# Mutating a nanobody against a Knr4/Smi1-like protein

The target was a Knr4/Smi1-like domain-containing protein from *Roseibacillus persicicus*.

Target sequence: MPEVPEDMGIELAEFGTYPKEVLEKLNLPEQDLRILREVGFPTESAPFLSFSHNVGEALILFSELNPGAGDEFECYKYFGHNGTGDPICIDERDGSIVSLDHESGMTRRLYNSSLTQFAETLCLLAEAMHGGTNLDFMNELLKIDEPAAGETAIWATEHSQVI

Starting nanobody (both chains numbered sequentially): QVQLVESGGGLVQAGGSLRLSCAASGSTDSIGMMGWYRQAPGKERELVAAITIVNGNTYYADSVKGRFTISRDNAKNTVYLQMNSLKPEDTAVYYCAAFSRTTLRNYWGQGTQVTVSS

The two are predicted to dock like this:
């Protein structure tokens, strides 16, 4: 269960909500939709991630936001971007959270297998930063989402030198 | 609410060393993570190194592993990037970043130029 602060003393770094009509068009499991509908998502998080809540951008087809993109991008809903500026998207084919690596022609790279597991992973990272904790982040990630702990997933490549 | 100021950039010959500093000021008591990104001309910004402030866990890009070391001085809210064995491909603007646990926001510095001549 996520323990990320939702509204307890957080100044203007708030969780954003999403238009009902956009949420109704998402092809995601109900567990994932509940997070977006009932909890929302922060506008920013560690590790230097940003999540859009702008009308006409958030959870809109990546290909609508990037005219000229090929048909292979018709499965991605834009969610935000990481610190390198690569889009973070929901892949509606399997519900995964991915980045599209701009340097390699928008090559798909995995964050997490689902929105729920992505949210849990962000909370895990927040706990690791909280102080007084000796979390083994990659070992705990493995319990949350085995594919996300894999050597080709973003968490492993950005986190592989730490522990 | 948090301001980051980078320093220590400059021109250096290949094989040389530089040490970048990033001083955080303002509401710094809740910074949970700091890091360095770089952007070379014509390329997108990439993560170079990061450190969690409380636990001291570090992250490095494969391209710099073994050559660069990120470290911190929590008393001053300053992080350092020691860059050794510099190569021309390390030429870039280096940006400091910080994440605040209380505002849940990322803050970015203005960047410092590093130029490595062959």
């Amino acid at each position: 269960m996520p323990e990320v602060p939702e509204d307890m003393g957080i100044e203007l770094a708030e969780f954003g909500t999403y238009p009902k009509e956009v949420l109704e068009k998402l092809n995601l499991p109900e567990q994932d939709l509940r997070i977006l509908r009932e909890v929302g998502f922060p506008t920013e998080s560690a590790p230097f991630l940003s999540f859009s809540h702008n009308v006409g951008e958030a959870l809109i087809l990546f290909s609508e936001l990037n005219p000229g993109a090929g048909d292979e991008f018709e499965c991605y809903k834009y969610f935000g971007h990481n610190g390198t500026g690569d889009p973070i998207c929901i892949d509606e084919r399997d519900g995964s959270i991915v980045s599209l690596d701009h340097e390699s022609g928008m090559t798909r790279r995995l964050y997490n297998s689902s929105l729920t597991q992505f949210a849990e992973t962000l909370c895990l990272l927040a706990e690791a930063m909280h102080g007084g904790t000796n979390l083994d982040f990659m070992n705990e990630l493995l319990k949350i989402d085995e594919p996300a702990a894999g050597e080709t997933a973003i968490w492993a490549t950005e986190h592989s030198q730490v522990i | 609410q948090v301001q980051l100021v980078e320093s220590g950039g400059g021109l250096v010959q290949a094989g040389g060393s530089l040490r970048l500093s990033c001083a955080a000021s303002g509401s710094t008591d809740s910074i949970g993570m700091m890091g360095w990104y770089r952007q070379a001309p014509g390329k997108e910004r990439e993560l170079v190194a990061a450190i969690t402030i409380v636990n001291g866990n570090t992250y490095y890009a494969d391209s710099v592993k073994g050559r660069f070391t990120i470290s911190r001085d929590n008393a001053k809210n300053t992080v350092y990037l020691q860059m050794n064995s510099l190569k021309p491909e390390d030429t870039a603007v280096y940006y400091c970043a910080a994440f605040s646990r209380t505002t849940l926001r990322n803050y970015w510095g203005q960047g410092t130029q590093v130029t490595v001549s062959s």

All structures and binding effects described here were computed, not measured.

## Y59S

Y59S was a probable improvement in binding. The starting nanobody had no reliable docked position, whereas the mutant's S59, in CDR2, hydrogen-bonded to the backbone of target E158 and rested against V162. A small polar side chain may have fitted here more easily than an aromatic ring. This mutant became the template.

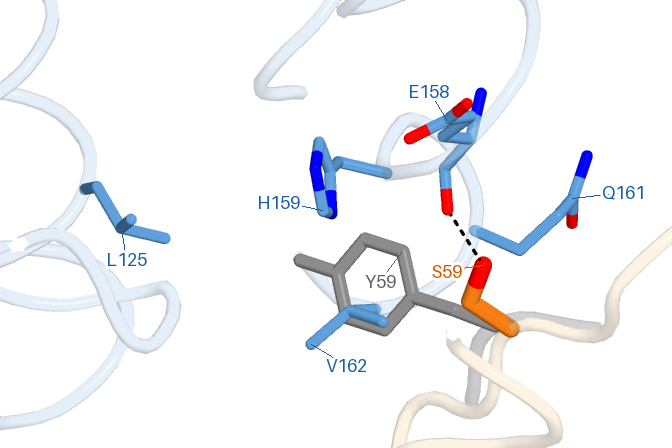
Y59S near target E158, Q161 and V162, with the old side chain gray, the new one orange and target residues blue. Each close-up shows one of several predicted models, with close polar atoms joined by dashes; a bond that most other predictions lack is treated as absent in the text.

## T52L

The predicted effect of T52L on affinity was strongly beneficial. In CDR2, threonine had touched target V162 and hydrogen-bonded to its backbone; leucine lay against M129 instead. Binder N55 also lost its hydrogen bond to the backbone of target A128. Covering the nonpolar methionine plausibly outweighed both lost bonds. T52L joined the template.

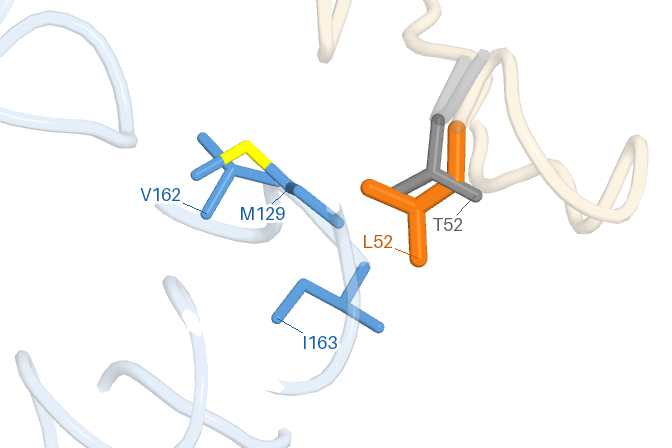
T52L beside target M129, V162 and I163.

## G32N

Predicted binding with G32N worsened sharply. The CDR1 glycine had only grazed target M129. Asparagine pressed against it, while binder V54 and R101 lost their hold there and L52 gained target I163. The polar amide may have displaced better partners for the methionine.

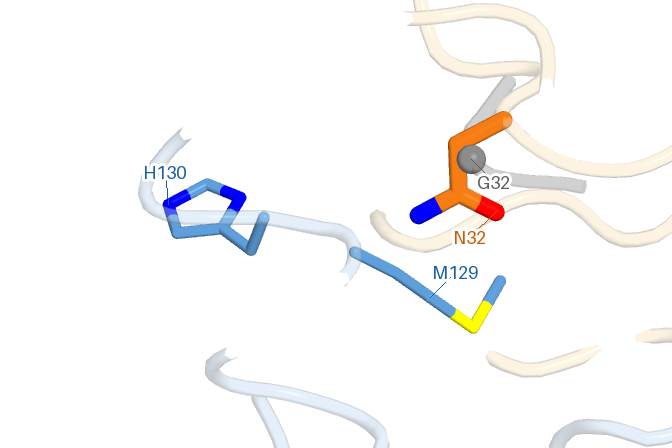
G32N beside target M129 and H130.

## S59L/F99Y/R101S

S59L/F99Y/R101S amounted to a downgrade in modelled binding. Position 59 kept target V162 but lost Q161. In CDR3, tyrosine retained the contacts of F99 with target S45, A46, F48 and M129, while S101 kept a hydrogen bond to H130 but lost M129. Binder T103 and R105 gained contacts along target E11 to A13, evidently without compensating. No single mutation could be blamed.

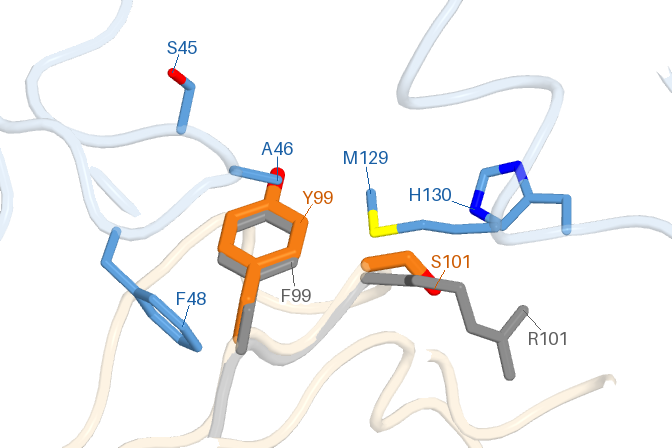
F99Y and R101S with target S45, A46, F48, M129 and H130.

## G35W/F99M/R101W

G35W/F99M/R101W was predicted to be strongly affinity-reducing, and the mutant had no dependable binding mode. G35 in CDR1 had brushed target F48, and F99 and R101 had both contacted M129. Two tryptophans may have crowded this region, or the phenylalanine ring may have been missed.

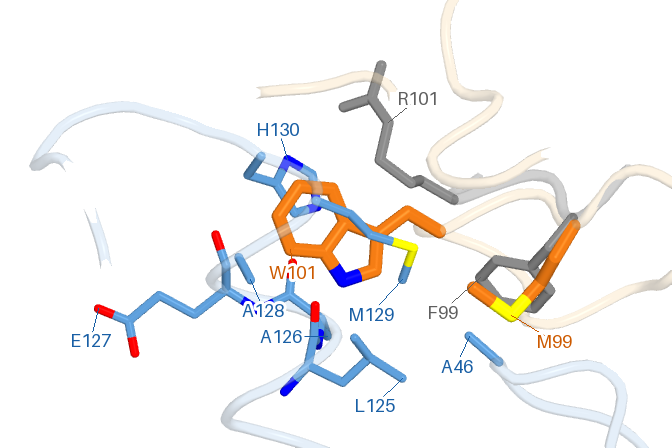
R101W and F99M, overlaid on the template's pose, near target A46 and L125 to H130.

## R105K

R105K was a probable wash for binding. The CDR3 arginine had formed a salt bridge with target E14. Lysine paired with both E14 and E44 of the target, and binder N106 gained a hydrogen bond to the latter. Either positive side chain seemed to suit these acidic loops, and the template kept arginine.

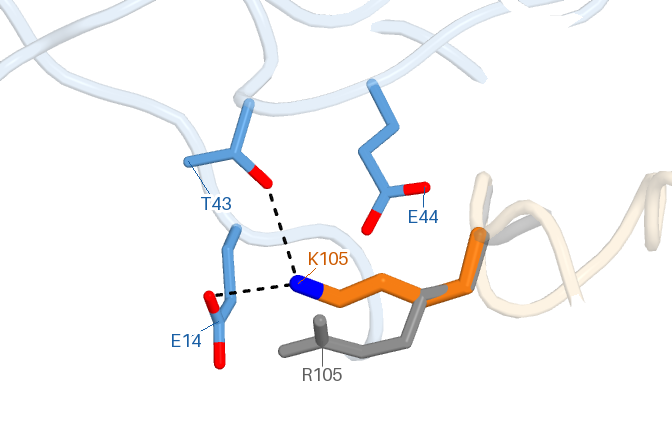
R105K with target E14, T43 and E44.

## M33L/A50L/N106Y

The computed effect of M33L/A50L/N106Y on affinity was severely detrimental, leaving no credible pose. M33 in CDR1 had nestled against target P47, F48, L125 and M129, and A50 in CDR2 against V162. N106 in CDR3 had touched target F48 and hydrogen-bonded to E44 and the backbones of S45 and L49. Any of the three mutations could have spoiled the fit.

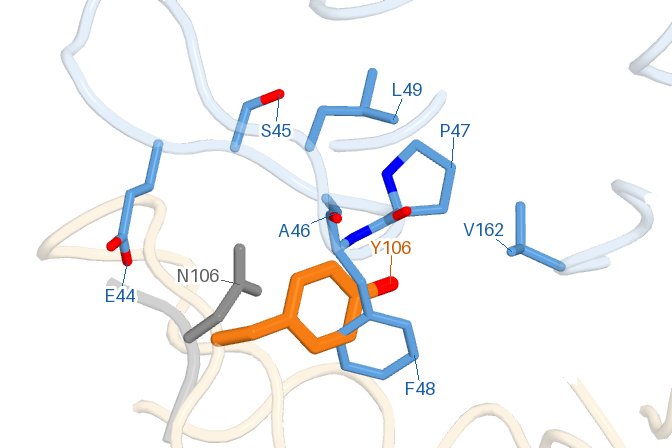
N106Y, overlaid on the template's pose, near target E44 to L49 and V162.

## N106F

Binding with N106F was expected to worsen greatly, again without a reliable pose. Phenylalanine is larger than asparagine and has no amide to offer the backbone of target S45 and L49. This single mutation suggested that the site needed a compact hydrogen-bonding group, despite the aromatic F48 nearby.

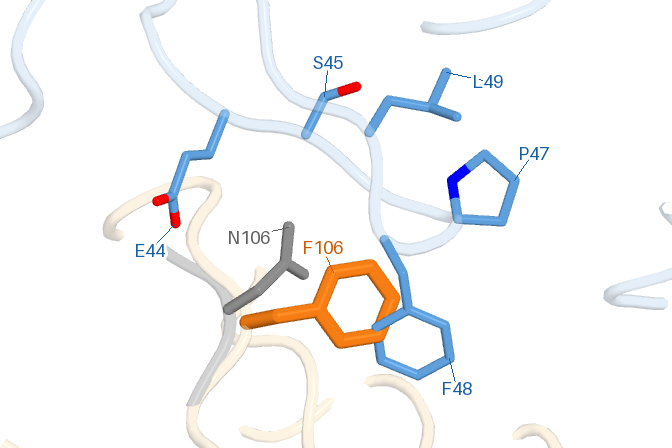
N106F, overlaid on the template's pose, near target E44, S45, F48 and L49.

## R101K

R101K could be regarded as neutral for predicted binding. Lysine lay along target M129 and H130 as arginine had, but made no hydrogen bond to H130. That bond therefore appeared dispensable when a long, positive side chain remained. The template was unchanged.

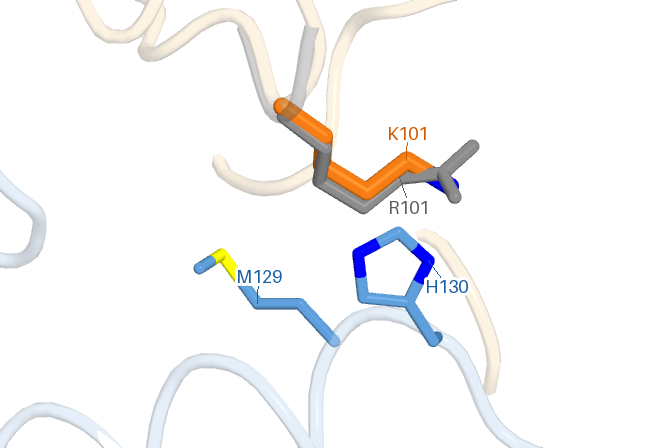
R101K with target M129 and H130.

## G32M/R101M/N106E

G32M/R101M/N106E was modelled as heavily affinity-reducing, with no trustworthy docking. It added bulk at position 32 beside target M129, removed the charge next to H130, and replaced the N106 amide with an acid near target E44. Crowding and repulsion were both plausible, but their effects could not be separated.

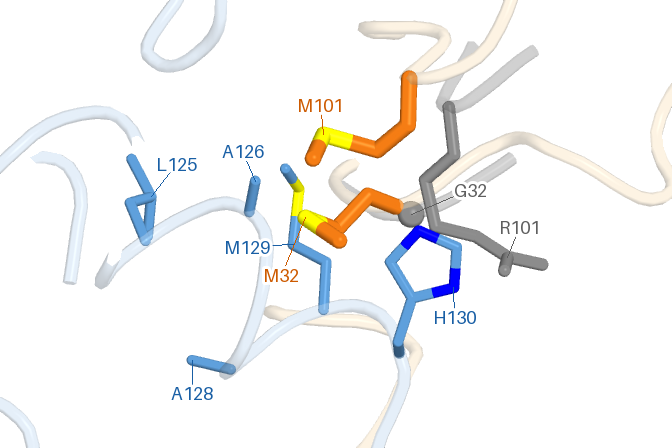
R101M and G32M, overlaid on the template's pose, near target L125, M129 and H130.

## L52P

L52P was a probable major impairment of binding, and no convincing complex formed. Leucine had reached target M129. Proline is also nonpolar, but it is shorter and constrains the backbone, so it may have both lost that contact and distorted CDR2.

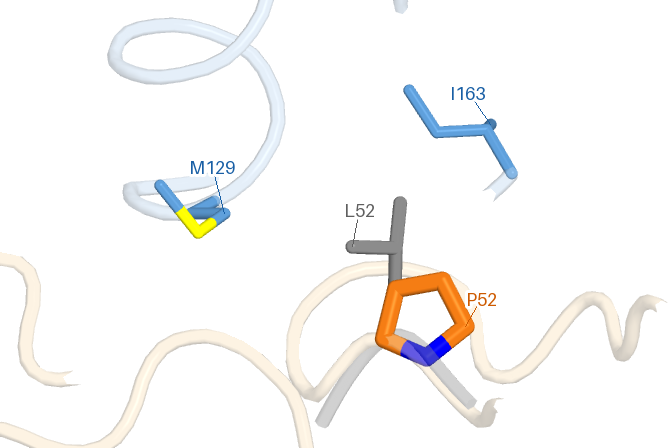
L52P, overlaid on the template's pose, near target M129 and I163.

## G35L/V54G/L104S

The expected effect of G35L/V54G/L104S on affinity was highly detrimental, and the pose became uncertain. Besides adding bulk near target F48, the mutations removed two nonpolar side chains: V54 in CDR2 had touched target M129 and G131, and L104 in CDR3 had touched I10 and A13. Their individual costs remained unknown.

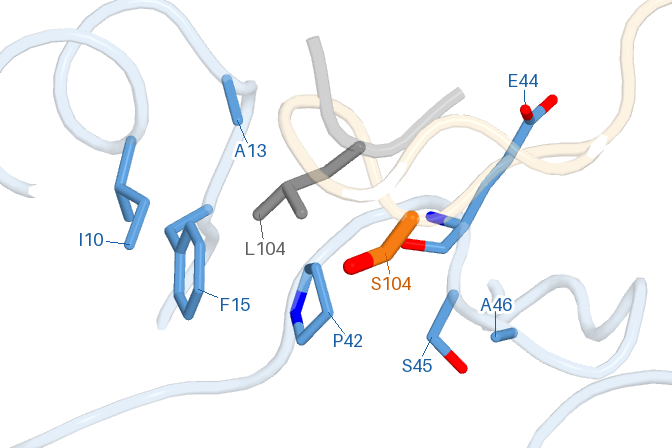
L104S, overlaid on the template's pose, near target I10, A13, F15 and E44.

## L104K

Modelled binding with L104K worsened considerably. Lysine kept the contact with target A13 but lost I10, while binder L52 picked up target I163. A charged group was probably a poor substitute for leucine on this nonpolar patch.

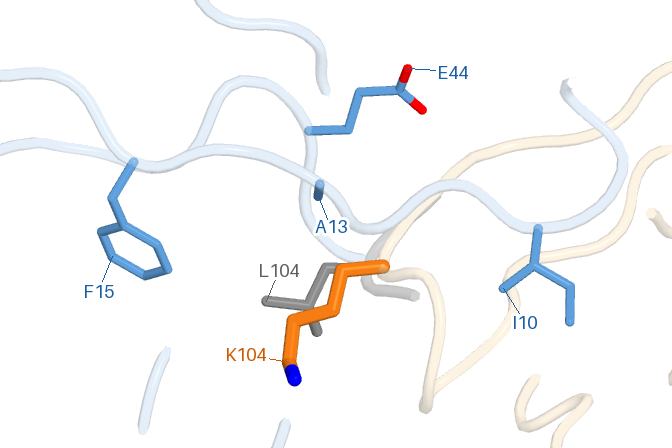
L104K with target I10, A13, F15 and E44.

## S59Y/F99V/L104F

S59Y/F99V/L104F represented a large downgrade in predicted binding. Y59 kept target Q161 and V162 and added a hydrogen bond to the E158 backbone, while V99 lost S45. F104 left target I10 and A13 for M8, G9, S45, A126 and M129. Binder R101 now bonded to target H130 through backbone instead. The new contacts did not explain the decline, although the shift at 104 suggested a rearranged CDR3.

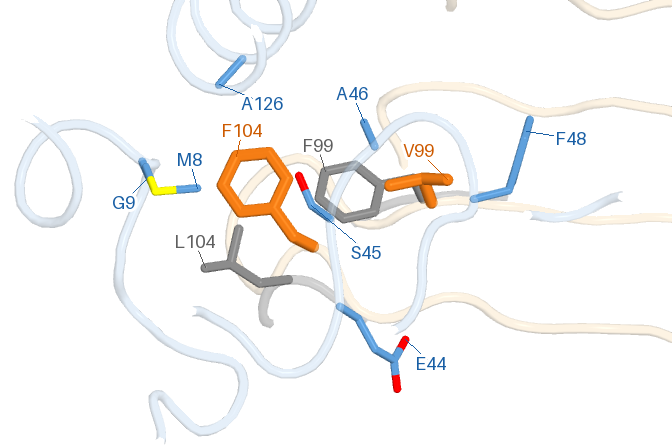
L104F and F99V with target M8, G9, S45, A46, F48 and A126.

## S59Y

S59Y alone was computed to be strongly affinity-reducing. Serine had sat against target Q161 and V162, and restoring tyrosine left the pose unresolved even with L52 present. Tyrosine had found room in the preceding mutant, so an awkward fit seemed likelier than outright exclusion.

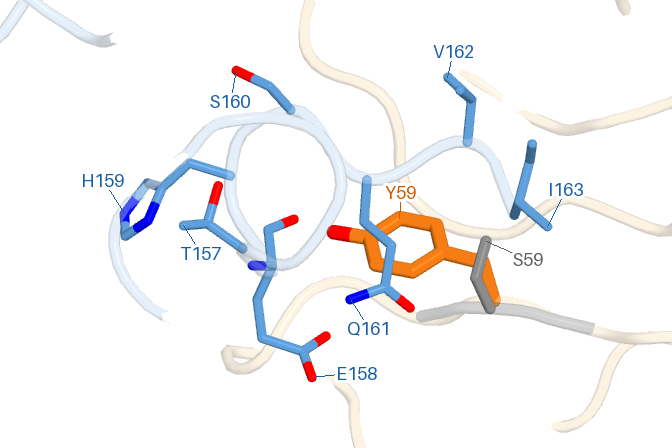
S59Y, overlaid on the template's pose, near target T157 to I163.

## N55R/T103S/R105K

N55R/T103S/R105K was a probable improvement in binding. N55 in CDR2 had lacked a lasting contact, whereas arginine hydrogen-bonded to the backbones of target A128 and L135 and lay against T133. Position 103 in CDR3 merely shifted from skimming target A13 to skimming E14. The salt bridge from 105 moved from target E14 to E44, which also gained a hydrogen bond from binder N106. Binder V54 lost target M129, and R101 no longer rested on H130.

Since R105K had been neutral alone, N55R was the likeliest contributor, though it was not tested separately. All three mutations entered the template.

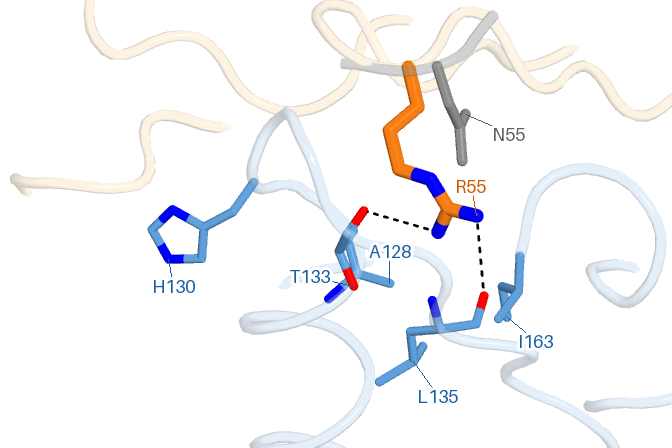
N55R with target A128, T133 and L135.

## R55K

The predicted effect of R55K on affinity was detrimental. Lysine touched target A128 and hydrogen-bonded to the T133 backbone, but lost arginine's bonds to A128 and L135. Since the charge was conserved, the difference probably lay in the ability of arginine's broad guanidinium group to bridge separate backbone carbonyls.

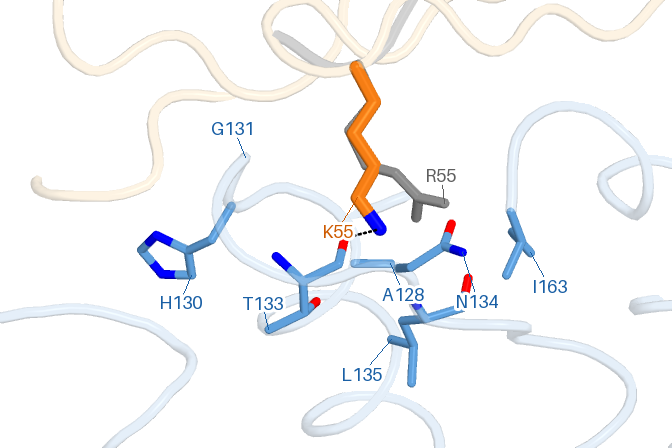
R55K with target A128, T133 and L135.

## What the target wants from a binder

The best design carried T52L/N55R/Y59S/T103S/R105K. It had a confidently modelled interface and far better predicted binding than the starting nanobody.

Final sequence: QVQLVESGGGLVQAGGSLRLSCAASGSTDSIGMMGWYRQAPGKERELVAAILIVRGNTSYADSVKGRFTISRDNAKNTVYLQMNSLKPEDTAVYYCAAFSRTSLKNYWGQGTQVTVSS

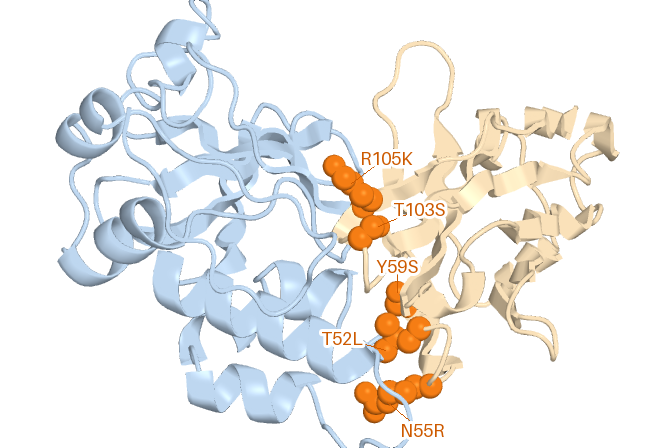
The final complex, with the target pale blue, the binder pale orange and side chains differing from the start as orange spheres.

The predictions favored nonpolar side chains over the target's nonpolar surface. In the final model, binder M33 and F99 covered the region around target F48, L125 and M129, although neither was mutated alone. Binder L52 met target A128 and V162, and L104 met F15. Framework residues Y37, R45 and W108 added contacts at target G83.

Around these, the predictions favored specific polar groups: arginine at binder position 55 for the backbones of target A128 and L135, asparagine at 106 for the target's E44 to L49 loop, and a small serine at 59 beside target Q161 and V162. Arginine and lysine served about equally at 101, near target M129 and H130, and at 105, near the target's acidic E14 and E44.

The mutations to avoid, on these predictions, were tyrosine at 59, proline at 52, lysine at 55 or 104, phenylalanine at 106 and asparagine at 32. Every mutant that enlarged binder G32 or G35 fared much worse, so keeping both glycines was the safer choice, although G35 was only ever changed alongside other residues.